The target is a DUF1798 family protein from Bacillaceae.

Target sequence: MEKYSDVMKQSSALLETVDEGLQHMQTLLKHGKYEATISLFEDIVQAFSTIEKSVLNLPEELLTDDIQSLTGKVRNALDSVVDAYEANRYGSVRELLQFTLLPVYRKWAKELNRTFTLYVVS

Starting minibinder sequence: MSEVEKKFEELLEKHGPKTLEEVIKLFEEAVEASDSPLLKRKARKWLENVKKAVEEGIIDDVDELIKVLGLHLAVDSAQVEKAEEEAAAQ

Backbone model:
Amino acid sequence: MEKYSDVMKQSSALLETVDEGLQHMQTLLKHGKYEATISLFEDIVQAFSTIEKSVLNLPEELLTDDIQSLTGKVRNALDSVVDAYEANRYGSVRELLQFTLLPVYRKWAKELNRTFTLYVVS
Amino acid sequence: MSEVEKKFEELLEKHGPKTLEEVIKLFEEAVEASDSPLLKRKARKWLENVKKAVEEGIIDDVDELIKVLGLHLAVDSAQVEKAEEEAAAQ
């Protein structure tokens, strides 16, 4: 229990940091600071991967079909943003962030946090 | 880019760290050079969580750790700047 509690606490903290990083990215894009977002986005992608690894260290029953489906949707959204950066279409990056990546990321984070809460409380 | 982010990048370029422990040391140095008590508190608290992730083997790559710590600095710096602006407006 305590070992998994530390992993869940670390993951929840990183989930919040990623959400805040995505919001910061959105602000930078709004103000036309596109190049500043490239490094930030790379760090966000790495943080997403780190969260995935943390979740794999939890009991397998926590990896529900919903979490696996949402994980795939977040990954697809991240790939779409990469494609937009590679095409130098920063307006597309801003739109993908607002209408695709942020909404699916927040669903994924909410489901993970809900699962963590149920596991710790139960 | 904030001053703490620039300091961390400068230390990374200067020292070329090859281990997770070396990266953590440089992050601590960059944080402690900051004049912001709020930034220091946020970064120290988060560093505690990252150290646990390293001990557990979840973060096991130098480049991964650098990016995770960099994200945290970017977020903390943006939040501190916003909080200071809001305080000055009141």

All structures and binding effects described here come from prediction, not measurement.

The first mutant combines E56K and K67L. In the starting binder, our initial parent, E56 in helix 3 has no steady partner, while K67 in helix 4 rests against target D43 and Q46. The binder with both substitutions is predicted to underperform the parent by a wide margin. No reliable bound pose emerges. Losing a positive charge beside acidic D43 may hurt, but the two effects cannot be separated, and neither substitution is kept.

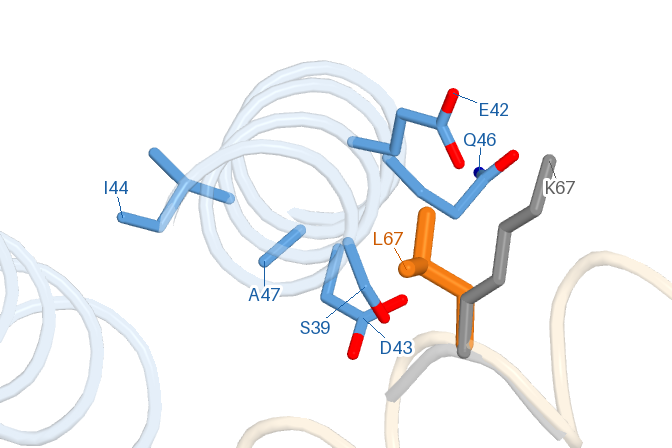
K67L overlaid on the parent's pose near target D43 and Q46, with the old side chain gray, the new one orange and target residues blue. Only one of the repeated predictions is pictured each time, with dashes for its possible hydrogen bonds; the description keeps to bonds found in a majority of the models.

N49P alters a helix 3 residue that only grazes target Q10 and A13. With this substitution, predicted affinity rises sharply. The proline settles against Q10, and binder K52, V68 and H72 gain contacts with target D6, T50 and L14, respectively. A compact nonpolar side chain here may let both helices seat more closely. This mutant becomes the parent.

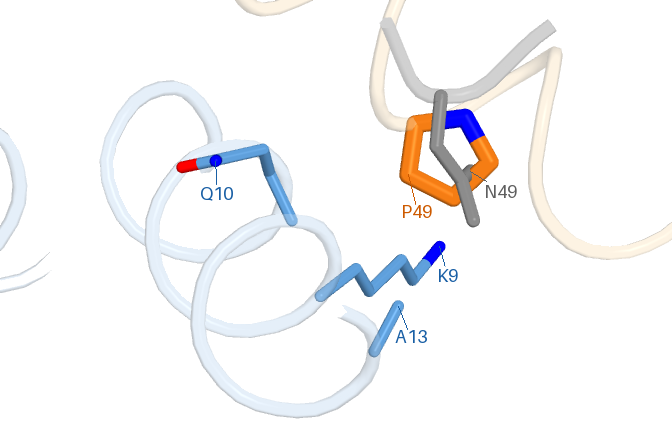
N49P beside target K9, Q10 and A13.

One helical turn along, A53N replaces an alanine lying against target Q10. The computed effect is strongly unfavorable for binding. The mutant cannot be placed on the target with confidence, perhaps because asparagine buries a polar amide without suitable hydrogen-bond partners. The parent keeps its alanine.

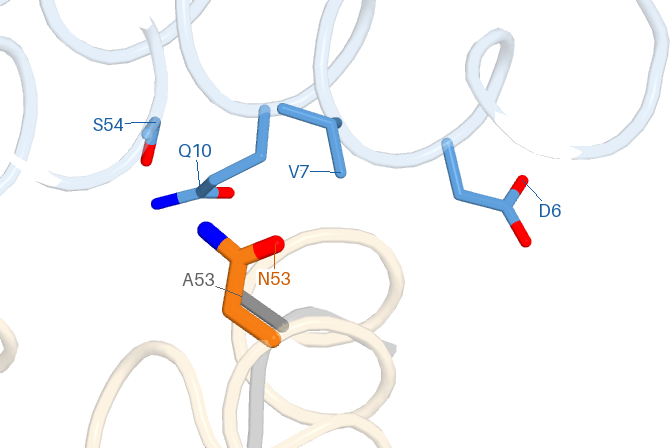
A53N with target V7, Q10 and S54.

G70N adds a side chain in helix 4, where the glycine barely reaches target D43. With it in place, modelled binding is stronger than the parent's. Asparagine hardly touches D43 either, so contacts do not explain the gain. Glycine is flexible, and replacing it may steady the helix. G70N is carried forward.

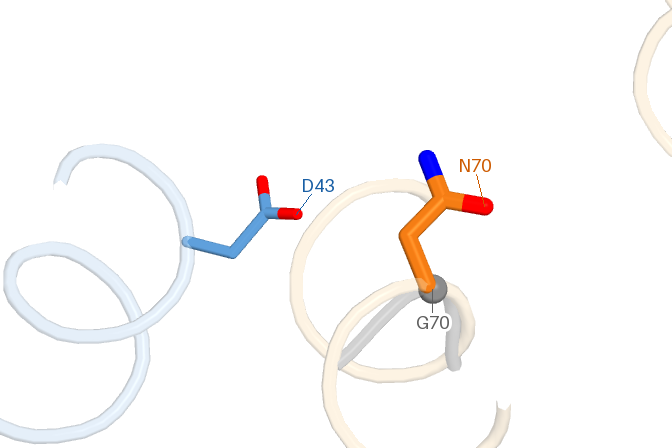
G70N next to target D43.

W46K removes a helix 3 tryptophan that lies against target L14 in the starting design but has no steady contact in the current parent. The substitution leaves predicted binding essentially unchanged. The lysine forms a salt bridge with target E20, while other contacts come and go, with binder H72 losing target L14. These changes may cancel out, and the parent stands.

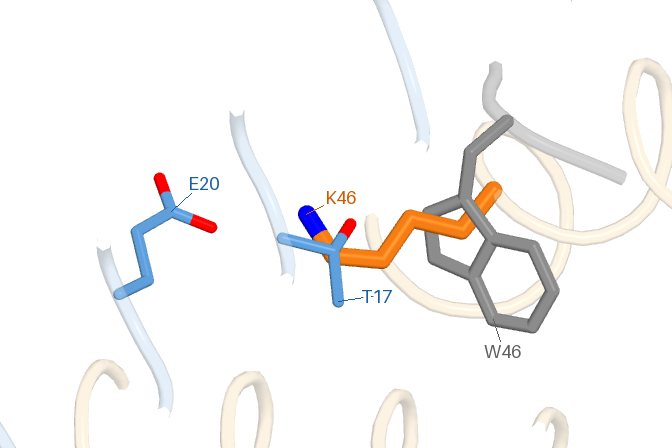
W46K near target T17 and E20.

H72V replaces a helix 4 histidine that sits against target L14 and T17 and hydrogen-bonds to the latter. This mutant is expected to underperform the parent. Valine only brushes T17, and its side chain cannot hydrogen-bond, which probably accounts for the loss. The histidine stays.

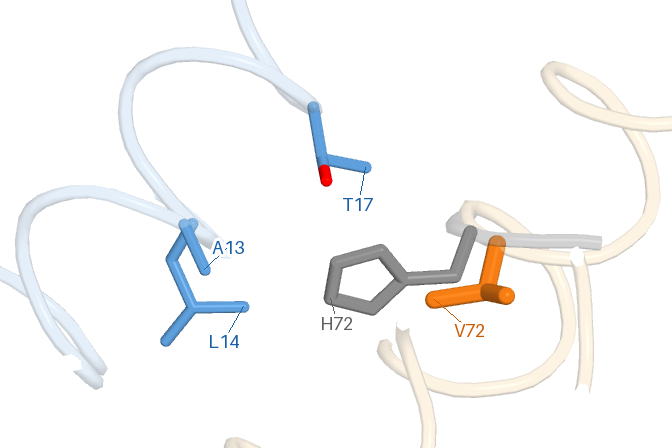
H72V facing target A13, L14 and T17.

H72T exchanges the same histidine, with its hold on target L14 and T17, for a small polar residue. Affinity is predicted to fall steeply, and the mutant is dropped. Threonine scarcely reaches T17, suggesting that a hydrogen-bonding group is little use on so short a side chain. The contacts do not show why it fares worse than valine.

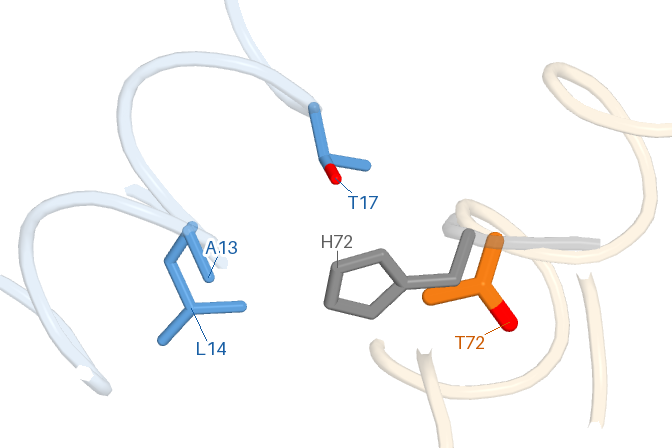
H72T facing target A13, L14 and T17.

H72A trims that partner of target L14 and T17 to a methyl group. The modelled effect on binding is unfavorable. Alanine makes only glancing contact with T17, and binder V75 loses its own contact there. Together, the three replacements suggest that histidine supplies both reach and a hydrogen bond, and it is retained.

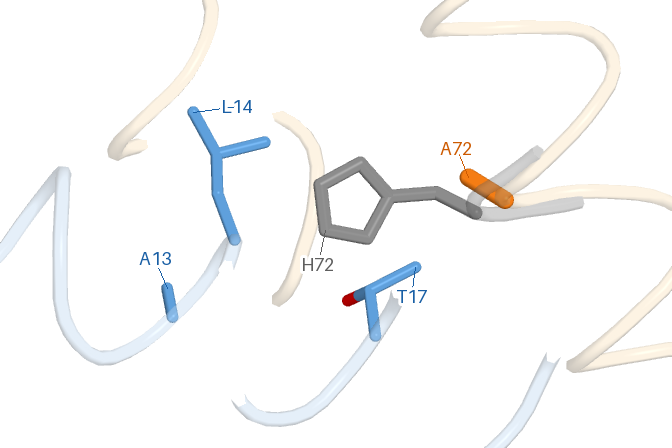
H72A facing target A13, L14 and T17.

The next mutant pairs W46K with A53L. In the parent, W46 lacks a steady partner and A53 meets target Q10. With both in place, predicted binding is stronger than the parent's. Binder K46 bridges to target E20 and L53 lies against Q10, while binder P49, K52 and I58 gain target A13, Q10 and N57, respectively. Since W46K alone is neutral in the same parent, leucine probably makes the difference, though it may need the lysine. It plausibly fills more space than alanine without asparagine's polarity. Both substitutions are carried forward.

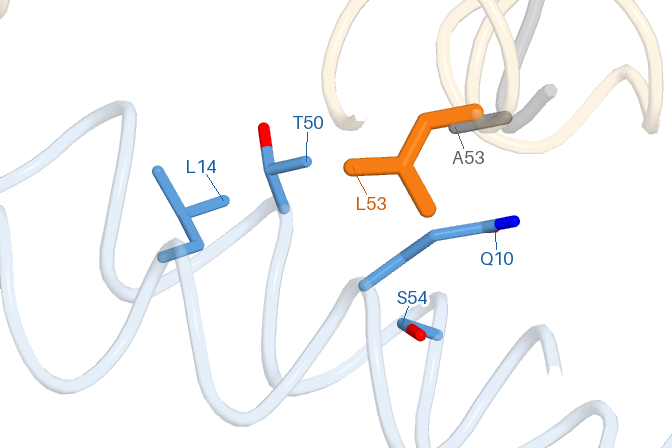
A53L among target Q10, L14, T50 and S54.

I58Q and V75L come together. Binder I58, in a loop, nestles among target V7, K53, S54 and N57, with a backbone hydrogen bond to K53, while V75 in helix 4 touches target E20. The pair greatly weakens modelled binding. The binder shifts, leaving Q58 grazing target K33 and E35 and L75 against target T17 and D43, and binder H72 loses its hydrogen bond. Either a lost hydrophobic anchor or crowding by leucine could be responsible, and neither substitution is kept.

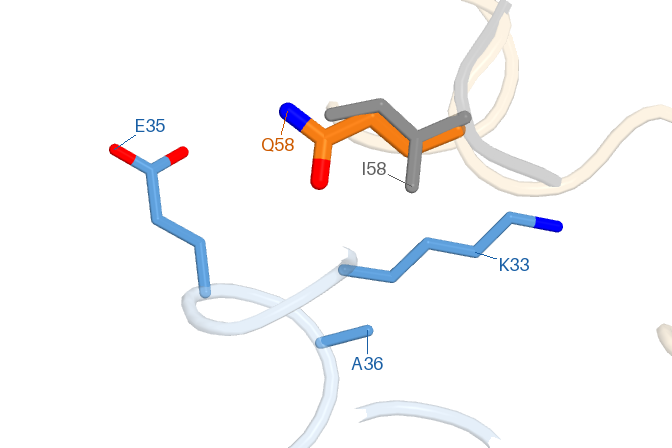
I58Q near target K33, E35 and A36, with the parent overlaid on the mutant's pose.

K52N and L53M change helix 3 neighbors that both touch target Q10. The mutant is predicted to match the parent. Both new residues still meet Q10 and methionine also reaches target L14, but binder I58 loses target N57. Methionine seems a reasonable nonpolar stand-in for leucine, at least in this pairing. The parent is unchanged.

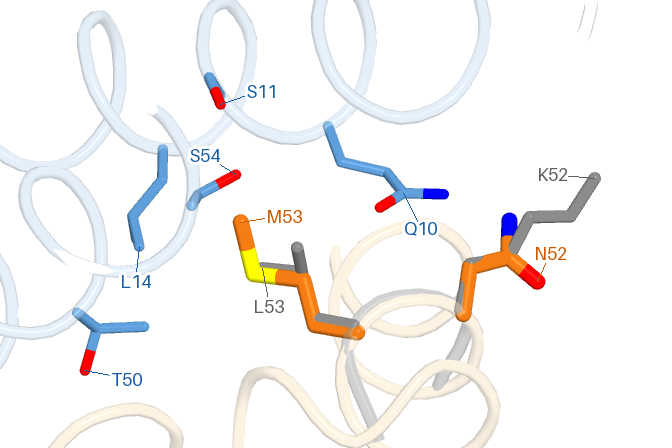
K52N and L53M with target Q10, L14 and S54.

K46R and V68Y replace the lysine paired with target E20 and a helix 4 valine that lightly touches target L14, Q46, A47 and T50. Computed affinity drops sharply, and both are discarded. Arginine keeps the salt bridge and hydrogen-bonds to target T17, while tyrosine presses against L14 and A47. However, binder L71 loses target V18, and H72 loses its bond to T17. Tyrosine may wedge the helices apart, or arginine may compete for T17; this mutant cannot tell us which.

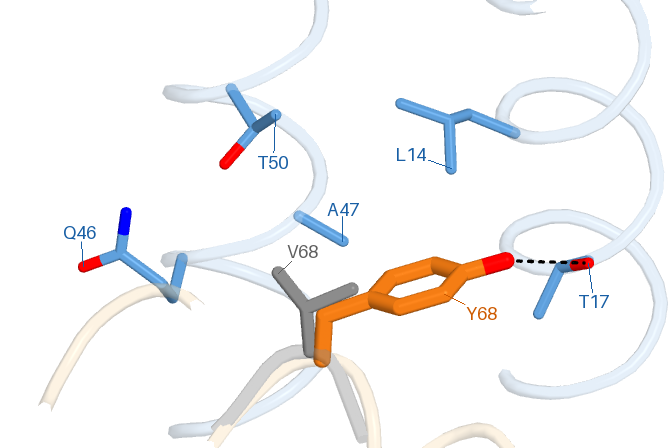
V68Y among target L14, Q46, A47 and T50.

E56L replaces a helix 3 glutamate that just brushes target K3. The predicted effect is neutral for binding. Leucine finds target V7, but this contact is perhaps too peripheral to matter, and the glutamate stays.

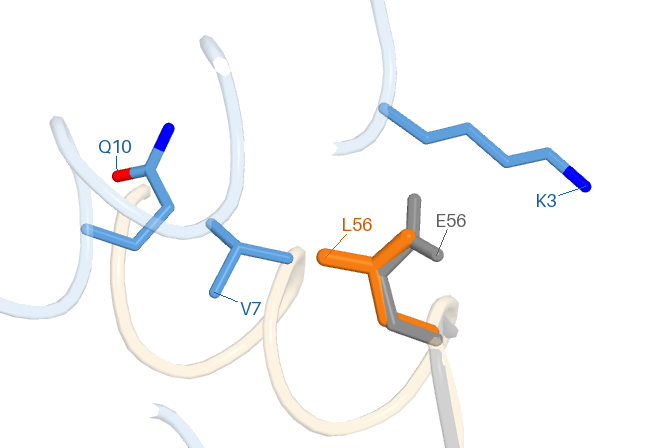
E56L near target K3, V7 and Q10.

P49V swaps out the helix 3 proline resting on target Q10 and A13. With valine in place, modelled binding is about the same as the parent's. It touches the same residues, so the advantage over asparagine probably reflects compact nonpolar shape more than proline's special backbone. The parent keeps proline.

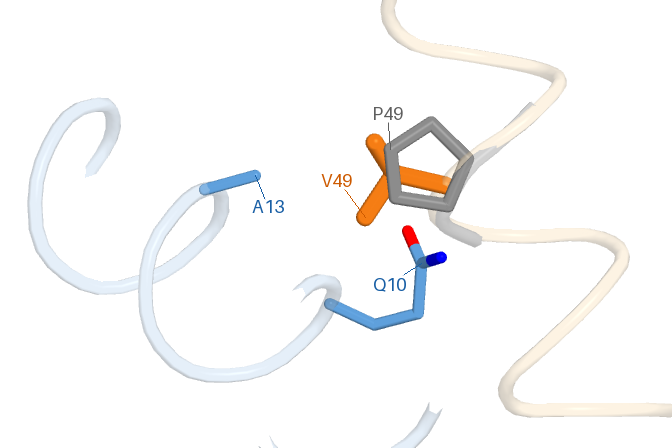
P49V beside target Q10 and A13.

N70Y puts an aromatic ring in helix 4, where asparagine skims target D43. It leaves predicted binding much as it is and is not adopted. Tyrosine also makes little contact with D43. That such different residues perform alike supports the idea that simply replacing glycine is what helps.

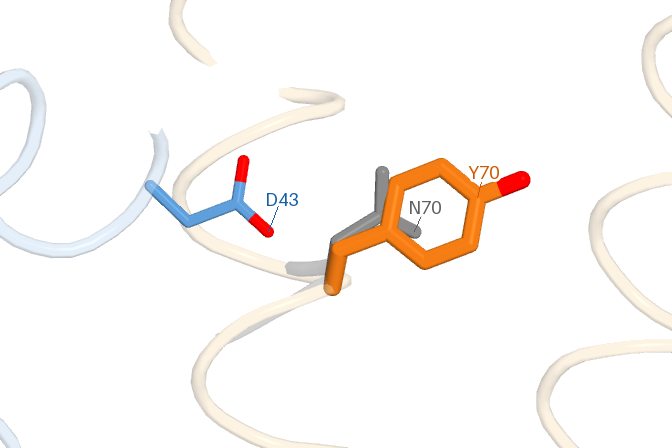
N70Y next to target D43.

D60N neutralizes a loop aspartate that forms a salt bridge with target K53. The mutant is expected to match the parent. Asparagine retains only a faint contact with K53, so the bridge seems dispensable, possibly because binder E64 also pairs with that lysine. The aspartate stays.

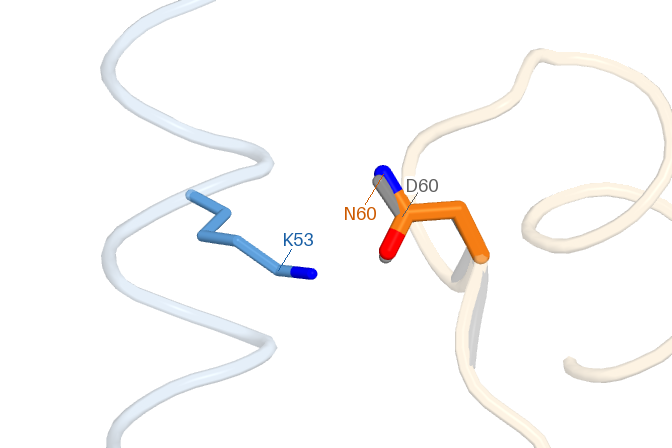
D60N beside target K53.

The best design overall carries W46K, N49P, A53L and G70N. It is predicted to bind far better than the start, and its interface is modelled with confidence.

Final sequence: MSEVEKKFEELLEKHGPKTLEEVIKLFEEAVEASDSPLLKRKARKKLEPVKKLVEEGIIDDVDELIKVLNLHLAVDSAQVEKAEEEAAAQ

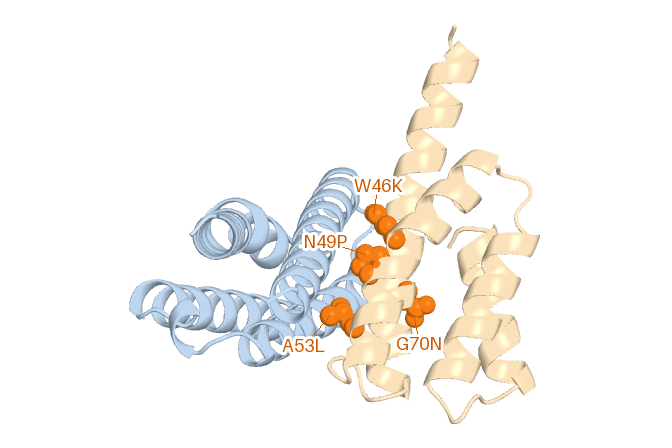
The final complex, with the target pale blue, the binder pale orange and side chains that differ from the start shown as orange spheres.

Against this target, the predictions favor nonpolar side chains on helix 3 facing target Q10: a compact proline or valine at binder position 49, and leucine or perhaps methionine at 53. On helix 4 they favor histidine at 72, which hydrogen-bonds to target T17, and asparagine or tyrosine over glycine at 70. Binder L71 lies against target T17, V18 and I44, and binder E64 engages target Q46, T50 and K53, though neither position is varied. The salt bridges from binder positions 46 and 60 appear to add little on their own.

The predictions argue against asparagine at binder positions 49 and 53, and against short side chains at 72. They also favor keeping the binder's hydrophobic I58, its positive K67 and its modest valines at 68 and 75, although that evidence comes only from double mutants.